Interviewer: The target is a DegV family protein from Garciella nitratireducens, possibly just one domain of it: MVGIEKTRGKKRAMDILINKVPSYAKNIYVHHILNEKEAEEVAKILKKKCPEANILVEEIGPVTGSHLGPYAIGIVYNW

The starting nanobody, numbered sequentially like the target, is: EVQLLESGGGLVQPGGSLRLSCAASGRTASTYNMGWFRQAPGKGREFVATISAKYGIIYYGDSVKGRFTISRDNSKNTAYLQMNSLRAEDTAVYYCAAAPGSRSPSIRNFNPDYWGQGTQVTVSS

Predicted structure:
Amino acid sequence: MVGIEKTRGKKRAMDILINKVPSYAKNIYVHHILNEKEAEEVAKILKKKCPEANILVEEIGPVTGSHLGPYAIGIVYNW
Amino acid sequence: EVQLLESGGGLVQPGGSLRLSCAASGRTASTYNMGWFRQAPGKGREFVATISAKYGIIYYGDSVKGRFTISRDNSKNTAYLQMNSLRAEDTAVYYCAAAPGSRSPSIRNFNPDYWGQGTQVTVSS
Repeated sequence: MVGIEKTRGKKRAMDILINKVPSYAKNIYVHHILNEKEAEEVAKILKKKCPEANILVEEIGPVTGSHLGPYAIGIVYNW
Repeated sequence: EVQLLESGGGLVQPGGSLRLSCAASGRTASTYNMGWFRQAPGKGREFVATISAKYGIIYYGDSVKGRFTISRDNSKNTAYLQMNSLRAEDTAVYYCAAAPGSRSPSIRNFNPDYWGQGTQVTVSS
């Protein structure tokens, strides 16, 4: 879960999620709730880490994402 | 200035597949995000898919997720749309589109500056 603190808390939580993705990942899905700009920055970082991966960004709708809270970012991957 | 040339359209049966190509040319074409829109008769233009120039970030429209795959060959400045599991409602003119690479490729922000002439895809039994 990403914290609400503007830079330091958000960056630390995001670094943890990114570090779990192996560099040989094949498909990476960056999901977000109303947070497209940050999701795209995460996607850029993941492309640098995983240069062979296909990287998709997808917004989760308000109903589907109500349990995650606004501005949440999640990463799903396969290899 | 960017010029876009689509190819690969045609007639196909439901459940079939087609692959569209869009070759981009022009001095700065390699820096442009590329995407596909479609327009069925009597309907507005619908976002299909985009792929960004530098990082290959991809967005899909909800109606095509899981069935269509966009890809890009940067050495040829060519975007591809692999269309699988085609349905009658996929019948449309498909347009290649390009927008500056500094812009998000998202549905909301892509906002193309350049368009191809379109290629017809017809899904009919």

Designer: All structures and changes in binding described here come from computation, not measurement.

Interviewer: The first candidate changes the binder's Ile58 to Leu in CDR2 and Ile107 to Val in CDR3. How does it fare?

Designer: It is expected to be a stronger binder and becomes the reference, the design to beat. Leu58 keeps its backbone hydrogen bonds to target strand residues Ile55 and Val57 and its packing on target Leu56. It and binder Ile57 also gain contact with target Ile55. Position 107 makes no lasting contact either way. Snugger packing may outweigh the lost links from binder Lys65 to target Glu58 and binder Ser104 to target Glu40, though neither change is isolated.

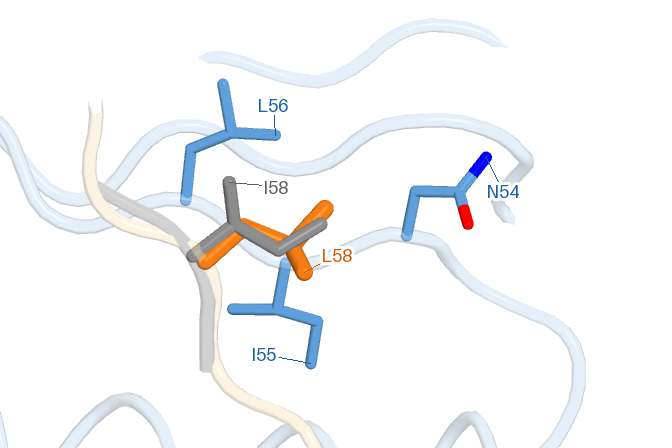
Binder Ile58 to Leu, with the old side chain gray, the new one orange, and target Asn54, Ile55 and Leu56 blue. Each close-up shows one of several predicted models, with close polar atoms joined by dashes; some don't hold up in repeat predictions, and the text doesn't count them.

Interviewer: What about Tyr55 to Asp in CDR2, with Asn109 to Arg in CDR3?

Designer: That is predicted to impair binding severely. Tyr55 lies against target helix residues Lys44, Lys47 and Lys48, whereas Asp only grazes the first two, and binder packing on the strand thins. Arg109 turns a hydrogen bond with target Glu36 into a salt bridge. The lysines' long hydrocarbon stems may favor a broad ring over a short acid.

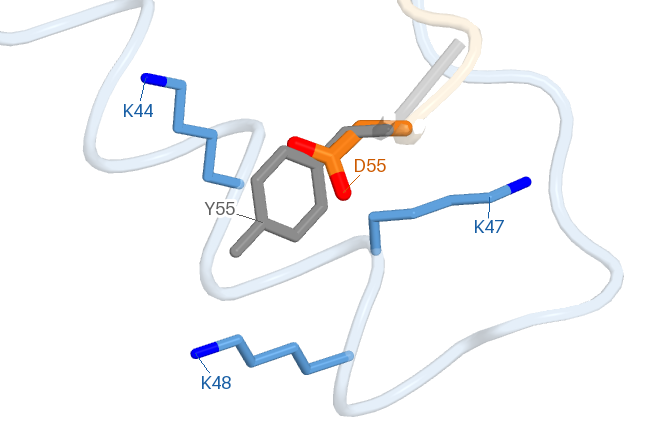
Binder Tyr55 to Asp, beside target Lys44, Lys47 and Lys48.

Interviewer: And the binder's Ile57 to Thr with Leu58 to Val?

Designer: This is expected to be a far weaker binder, with no reliable placement on the target. In the reference, Ile57 sits between helix and strand, against target Ala43, Ile55 and Val57. Both replacements are smaller and Thr is polar, so lost hydrophobic packing is a plausible cause.

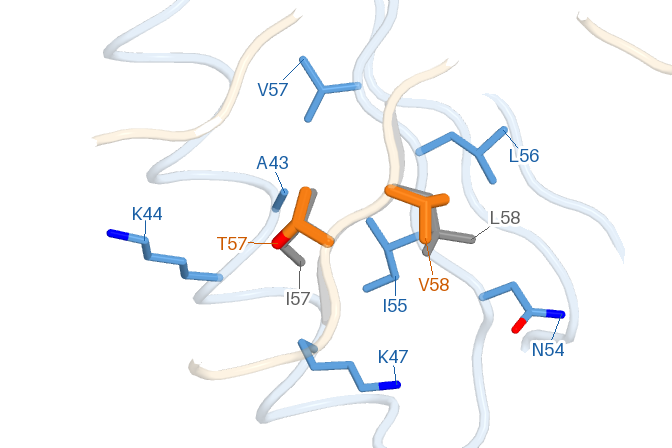
Binder Ile57 to Thr and Leu58 to Val, laid onto the earlier design's pose near target Ala43, Ile55, Leu56 and Val57.

Interviewer: What if those positions change differently, Ile57 to Pro and Leu58 to Met?

Designer: The pair is predicted to be strongly deleterious, and the binding position is uncertain. Proline restricts the backbone and might distort the neighboring hydrogen bonds to the target strand, but Met's share is unknown.

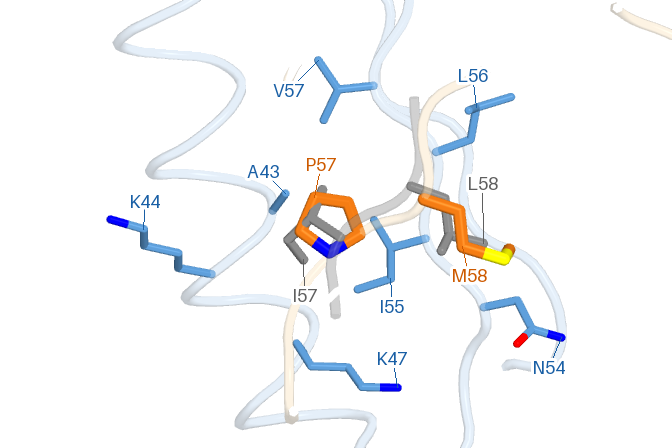
Binder Ile57 to Pro and Leu58 to Met, near target Ala43, Ile55, Leu56 and Val57.

Interviewer: In CDR3, how about Ser104 to Gly and Ser106 to Phe?

Designer: The candidate is predicted to bind much more weakly. Ser106 hydrogen-bonds to target Glu36, which Ser104 just brushes. Neither replacement holds a contact, and binder Asn109 loses its bond to Glu36 too. A bulky nonpolar ring may fit poorly beside this acid.

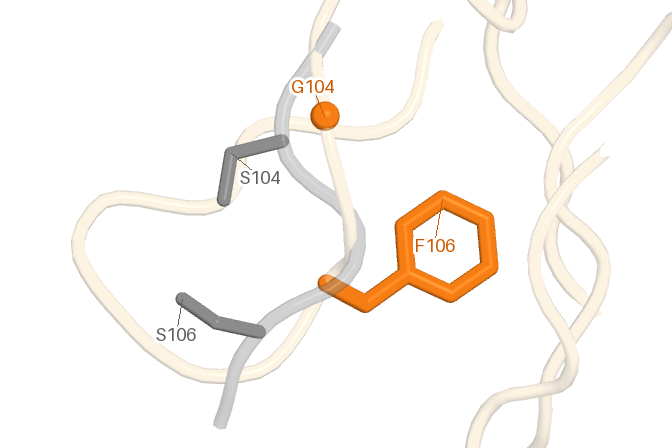
Binder Ser106 to Phe and Ser104 to Gly, with the old binder laid onto the new pose and no target residue near enough to draw.

Interviewer: What comes of Thr31 to Lys in CDR1, with Tyr55 to Asp?

Designer: They are predicted to impair binding greatly, leaving no convincing arrangement of the complex. Thr31 has no stable target contact to lose, so suspicion falls again on removing the ring from the target's lysines.

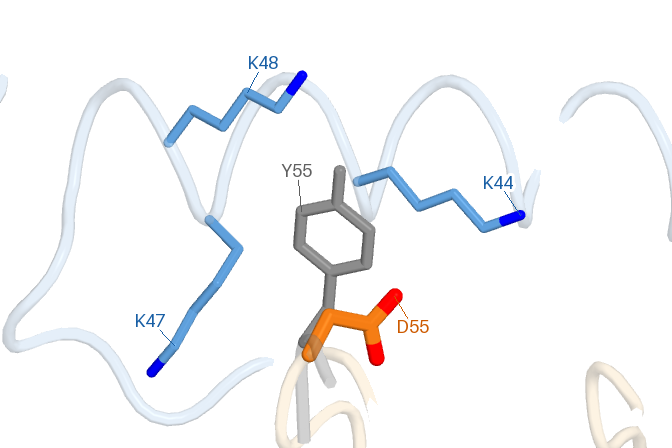
Binder Tyr55 to Asp, with target Lys44, Lys47 and Lys48.

Interviewer: And Ile57 to Phe with Tyr59 to Arg, both in CDR2?

Designer: A far weaker binder is expected, without a dependable pose. Phe may crowd the space Ile57 fills. Tyr59 hydrogen-bonds to target Glu40 and rests on target Val57, but this candidate cannot show what Arg does there.

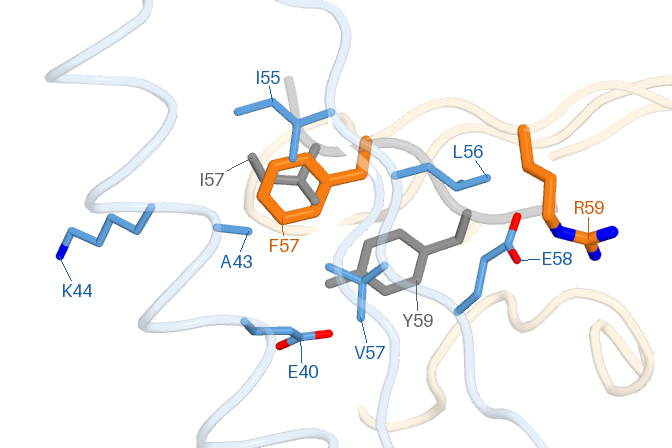
Binder Ile57 to Phe and Tyr59 to Arg, near target Glu40, Ala43, Ile55 and Val57.

Interviewer: How does the binder take Gly56 to Asp with Leu58 to Val?

Designer: It is predicted to bind more weakly. Asp56, like Gly, hardly reaches target Ile55. Val58 keeps the backbone bonds but loses packing on that residue. Binder Tyr59 also loses its bond to target Glu40, although binder Lys65 regains its salt bridge. Valine may be too short here, but Asp could contribute.

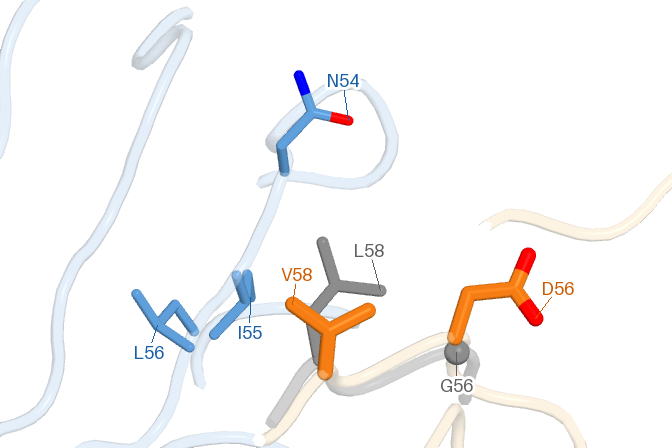
Binder Leu58 to Val and Gly56 to Asp, beside target Asn54, Ile55 and Leu56.

Interviewer: What about Leu58 to Met with Asn109 to Gly?

Designer: Together they are predicted to be deleterious. Met keeps Leu's contacts and adds target Asn54, while binder Ile57 trades target Ile55 for Lys44. Gly109 gives up the hydrogen bond to target Glu36. This pairing doesn't reveal which change is responsible.

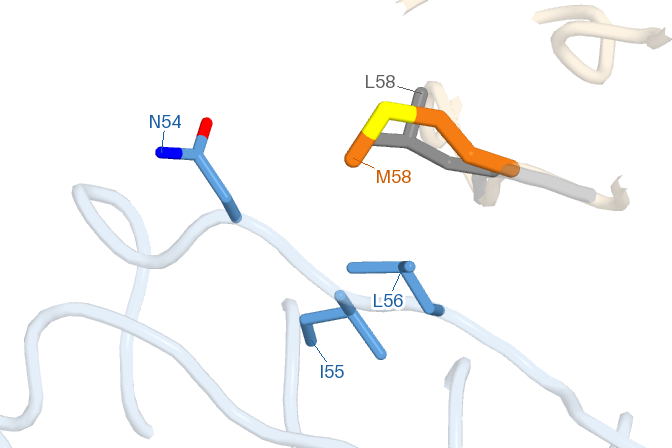
Binder Leu58 to Met, against target Asn54, Ile55 and Leu56.

Interviewer: And the binder's Gly56 to Glu with Val107 to Arg?

Designer: That is predicted to be neutral, so the reference stays. Glu56 remains at the fringe of target Ile55. Arg107 forms a salt bridge with target Glu59, where Val makes no steady contact. An exposed ion pair may gain little over staying in water, or the changes may cancel.

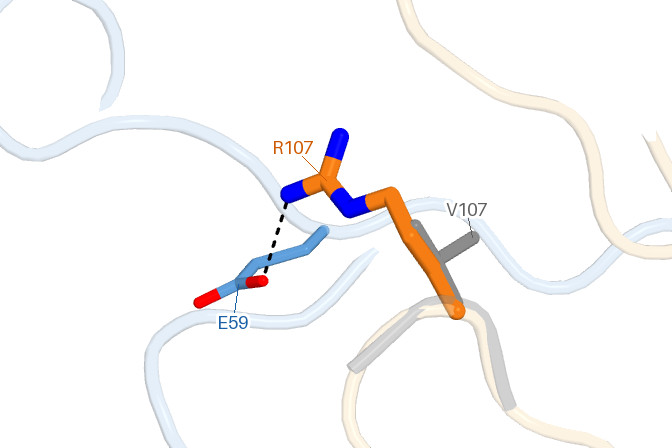
Binder Val107 to Arg, beside target Glu59.

Interviewer: What happens with Tyr55 to Leu and, in CDR3, Arg108 to Lys?

Designer: They are predicted to impair binding. Lys108 preserves Arg's salt bridge with target Glu59. Leu55 packs against target Lys44 and Lys47 but misses Lys48, and binder Ile57 loses target Val57. Tyrosine's greater reach seems useful, though the Lys change may matter too.

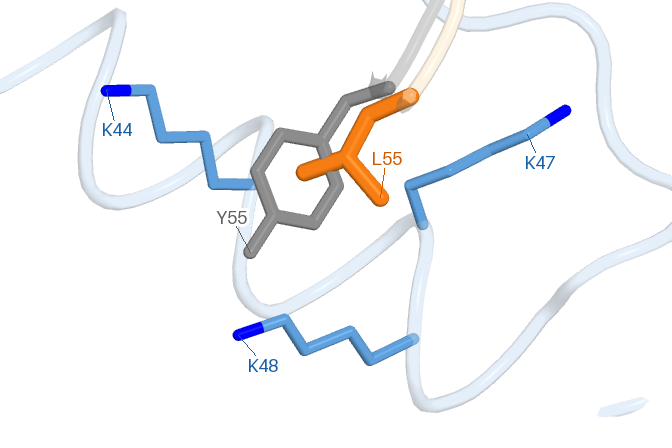
Binder Tyr55 to Leu, alongside target Lys44, Lys47 and Lys48.

Interviewer: And Tyr55 to Asp with Ser106 to Tyr?

Designer: This candidate is expected to be a much weaker binder, and its placement is unresolved. It removes the ring from the target's lysines and puts a bulky residue where Ser meets target Glu36. Both resemble earlier setbacks, so either could be the cause.

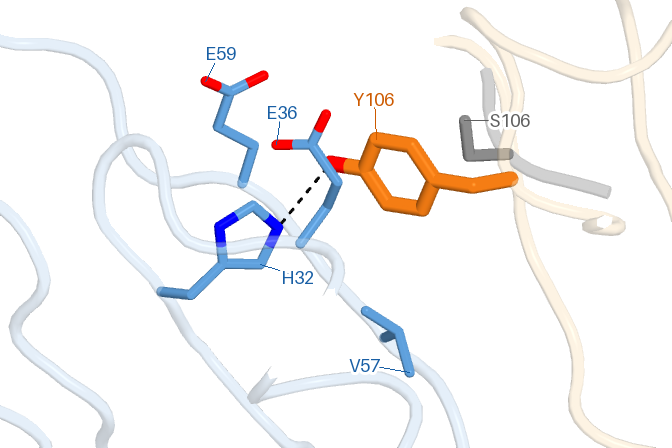
Binder Ser106 to Tyr, near target His32, Glu36, Val57 and Glu59.

Interviewer: How about the binder's Gly56 to Trp with Ile57 to Val?

Designer: The pair is predicted to be highly deleterious, with no trustworthy pose. Trp adds bulk where Gly skims target Ile55, and Val shortens the side chain between helix and strand. Crowding and lost packing are both possible.

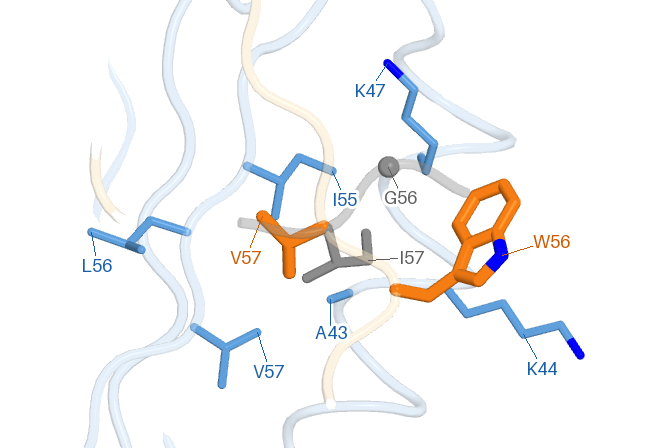
Binder Ile57 to Val and Gly56 to Trp, near target Ala43, Ile55 and Val57.

Interviewer: What if Ile57 to Val comes with Pro105 to Arg in CDR3?

Designer: It is predicted to bind far more weakly, again without a settled position. Pro105 only brushes target Glu40 but may hold the loop's shape. The shared Val57 change suggests that the binder needs isoleucine's extra carbon, without proving it.

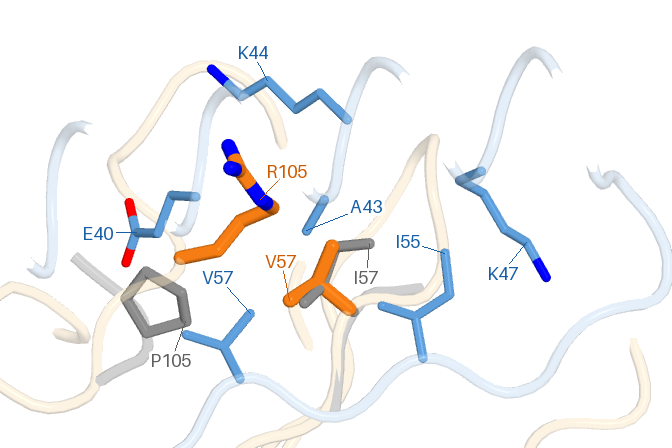
Binder Ile57 to Val and Pro105 to Arg, near target Glu40, Ala43, Ile55 and Val57.

Interviewer: And Tyr59 to Glu with Arg108 to Gln?

Designer: These are predicted to impair binding drastically, and no reliable complex emerges. Glu would bring negative charge near target Glu36 and Glu40, while Gln cannot keep the salt bridge to target Glu59. Both probably suit this acidic surface poorly.

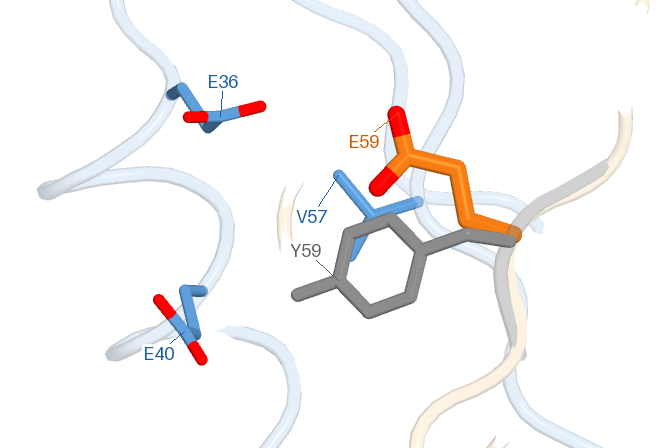
Binder Tyr59 to Glu, laid onto the earlier design's pose beside target Glu36, Glu40 and Val57.

Interviewer: What about Val107 to Thr with Arg108 to Ile?

Designer: A much weaker binder is expected. The salt bridge to target Glu59 disappears, and both new residues merely graze target Glu36. Binder Lys65 and Asn109 also lose contacts with target Glu58 and Glu36, respectively. The positive charge at 108 may anchor CDR3.

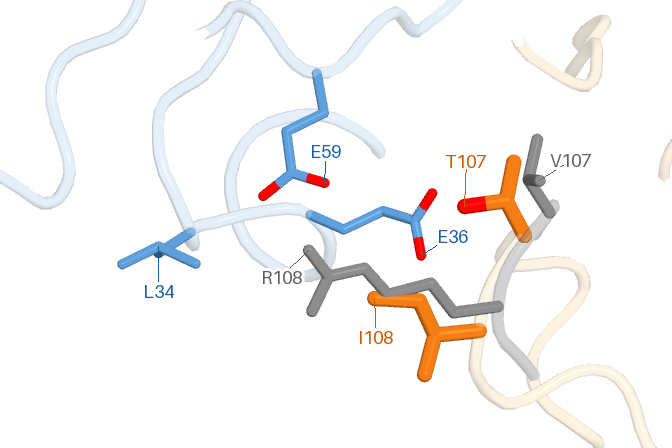
Binder Arg108 to Ile and Val107 to Thr, near target Leu34, Glu36 and Glu59.

Interviewer: How do Lys54 to Arg in CDR2 and Asn109 to Gly fare?

Designer: They are predicted to leave binding about the same. Position 54 has no persistent target contact either way, and Gly109 drops the bond to target Glu36. That bond looks dispensable, which points toward Met58 in the earlier pairing with Gly109.

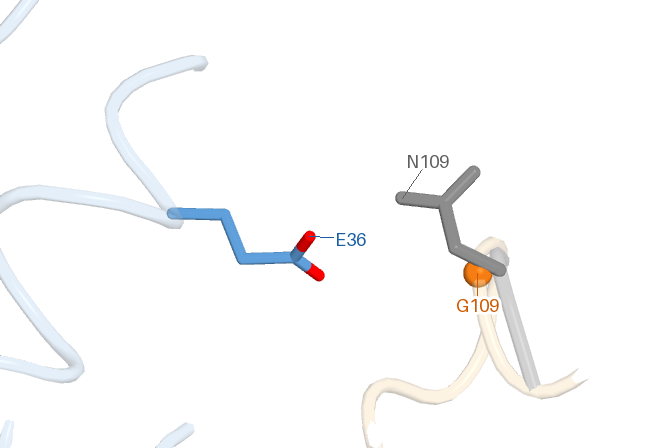
Binder Asn109 to Gly, beside target Glu36.

Interviewer: And Tyr59 to Arg with Ser106 to Gly?

Designer: This candidate is predicted to bind more tightly and becomes the reference. Arg59 still packs against target Val57 and replaces Tyr's hydrogen bond with salt bridges to target Glu36 and Glu40. Binder positions 106 and 109 lose their bonds to Glu36, and Ile57 and Leu58 lose contact with target Ile55. Charge pairing plausibly outweighs this, perhaps with Gly making room, though neither change is isolated. Arg59's earlier poor showing may therefore reflect its partner, Phe57.

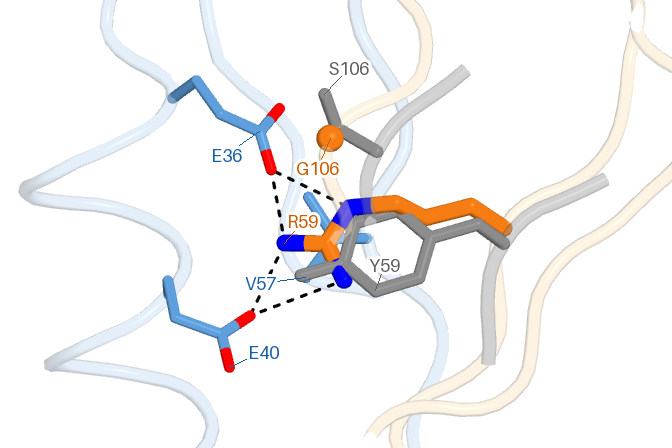
Binder Tyr59 to Arg and Ser106 to Gly, with target Glu36, Glu40 and Val57.

Interviewer: Which design is best overall?

Designer: That last one, which carries Ile58 to Leu, Tyr59 to Arg, Ser106 to Gly and Ile107 to Val. It is predicted to bind far more tightly than the start, with moderate confidence in the modelled interface: EVQLLESGGGLVQPGGSLRLSCAASGRTASTYNMGWFRQAPGKGREFVATISAKYGILRYGDSVKGRFTISRDNSKNTAYLQMNSLRAEDTAVYYCAAAPGSRSPGVRNFNPDYWGQGTQVTVSS

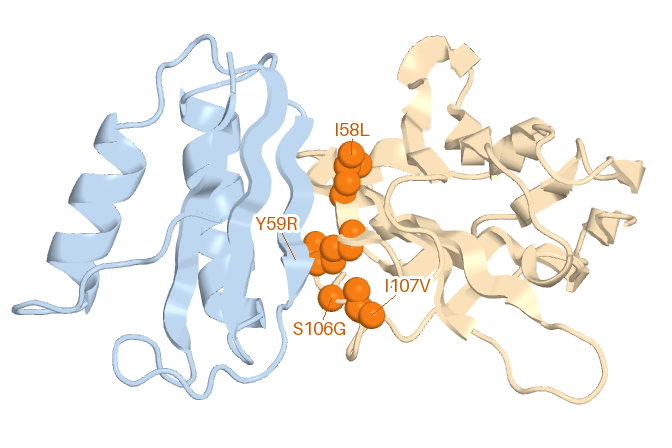
The final complex, with the target pale blue, the binder pale orange, and side chains that differ from the start as orange spheres.

Interviewer: What does this target want from a binder?

Designer: The predictions favor a CDR2 that pairs its backbone with the target strand at Ile55 and Val57, with Leu at binder position 58 and framework Tyr60 covering target Leu56. They favor Ile at binder 57, between helix and strand, and a broad Tyr at binder 55 across target Lys44, Lys47 and Lys48.

The target's acids are best met by positive side chains: binder Arg59 for Glu36 and Glu40, Lys65 for Glu58, and Arg108 for Glu59. Position 106 fares best small, and an extra salt bridge is no guarantee of a gain.

Since every change comes paired, individual effects remain inferences. The predictions argue against Asp at binder 55, replacing Ile57, shortening Leu58, an acid at 59, a ring at 106 and losing the charge at 108.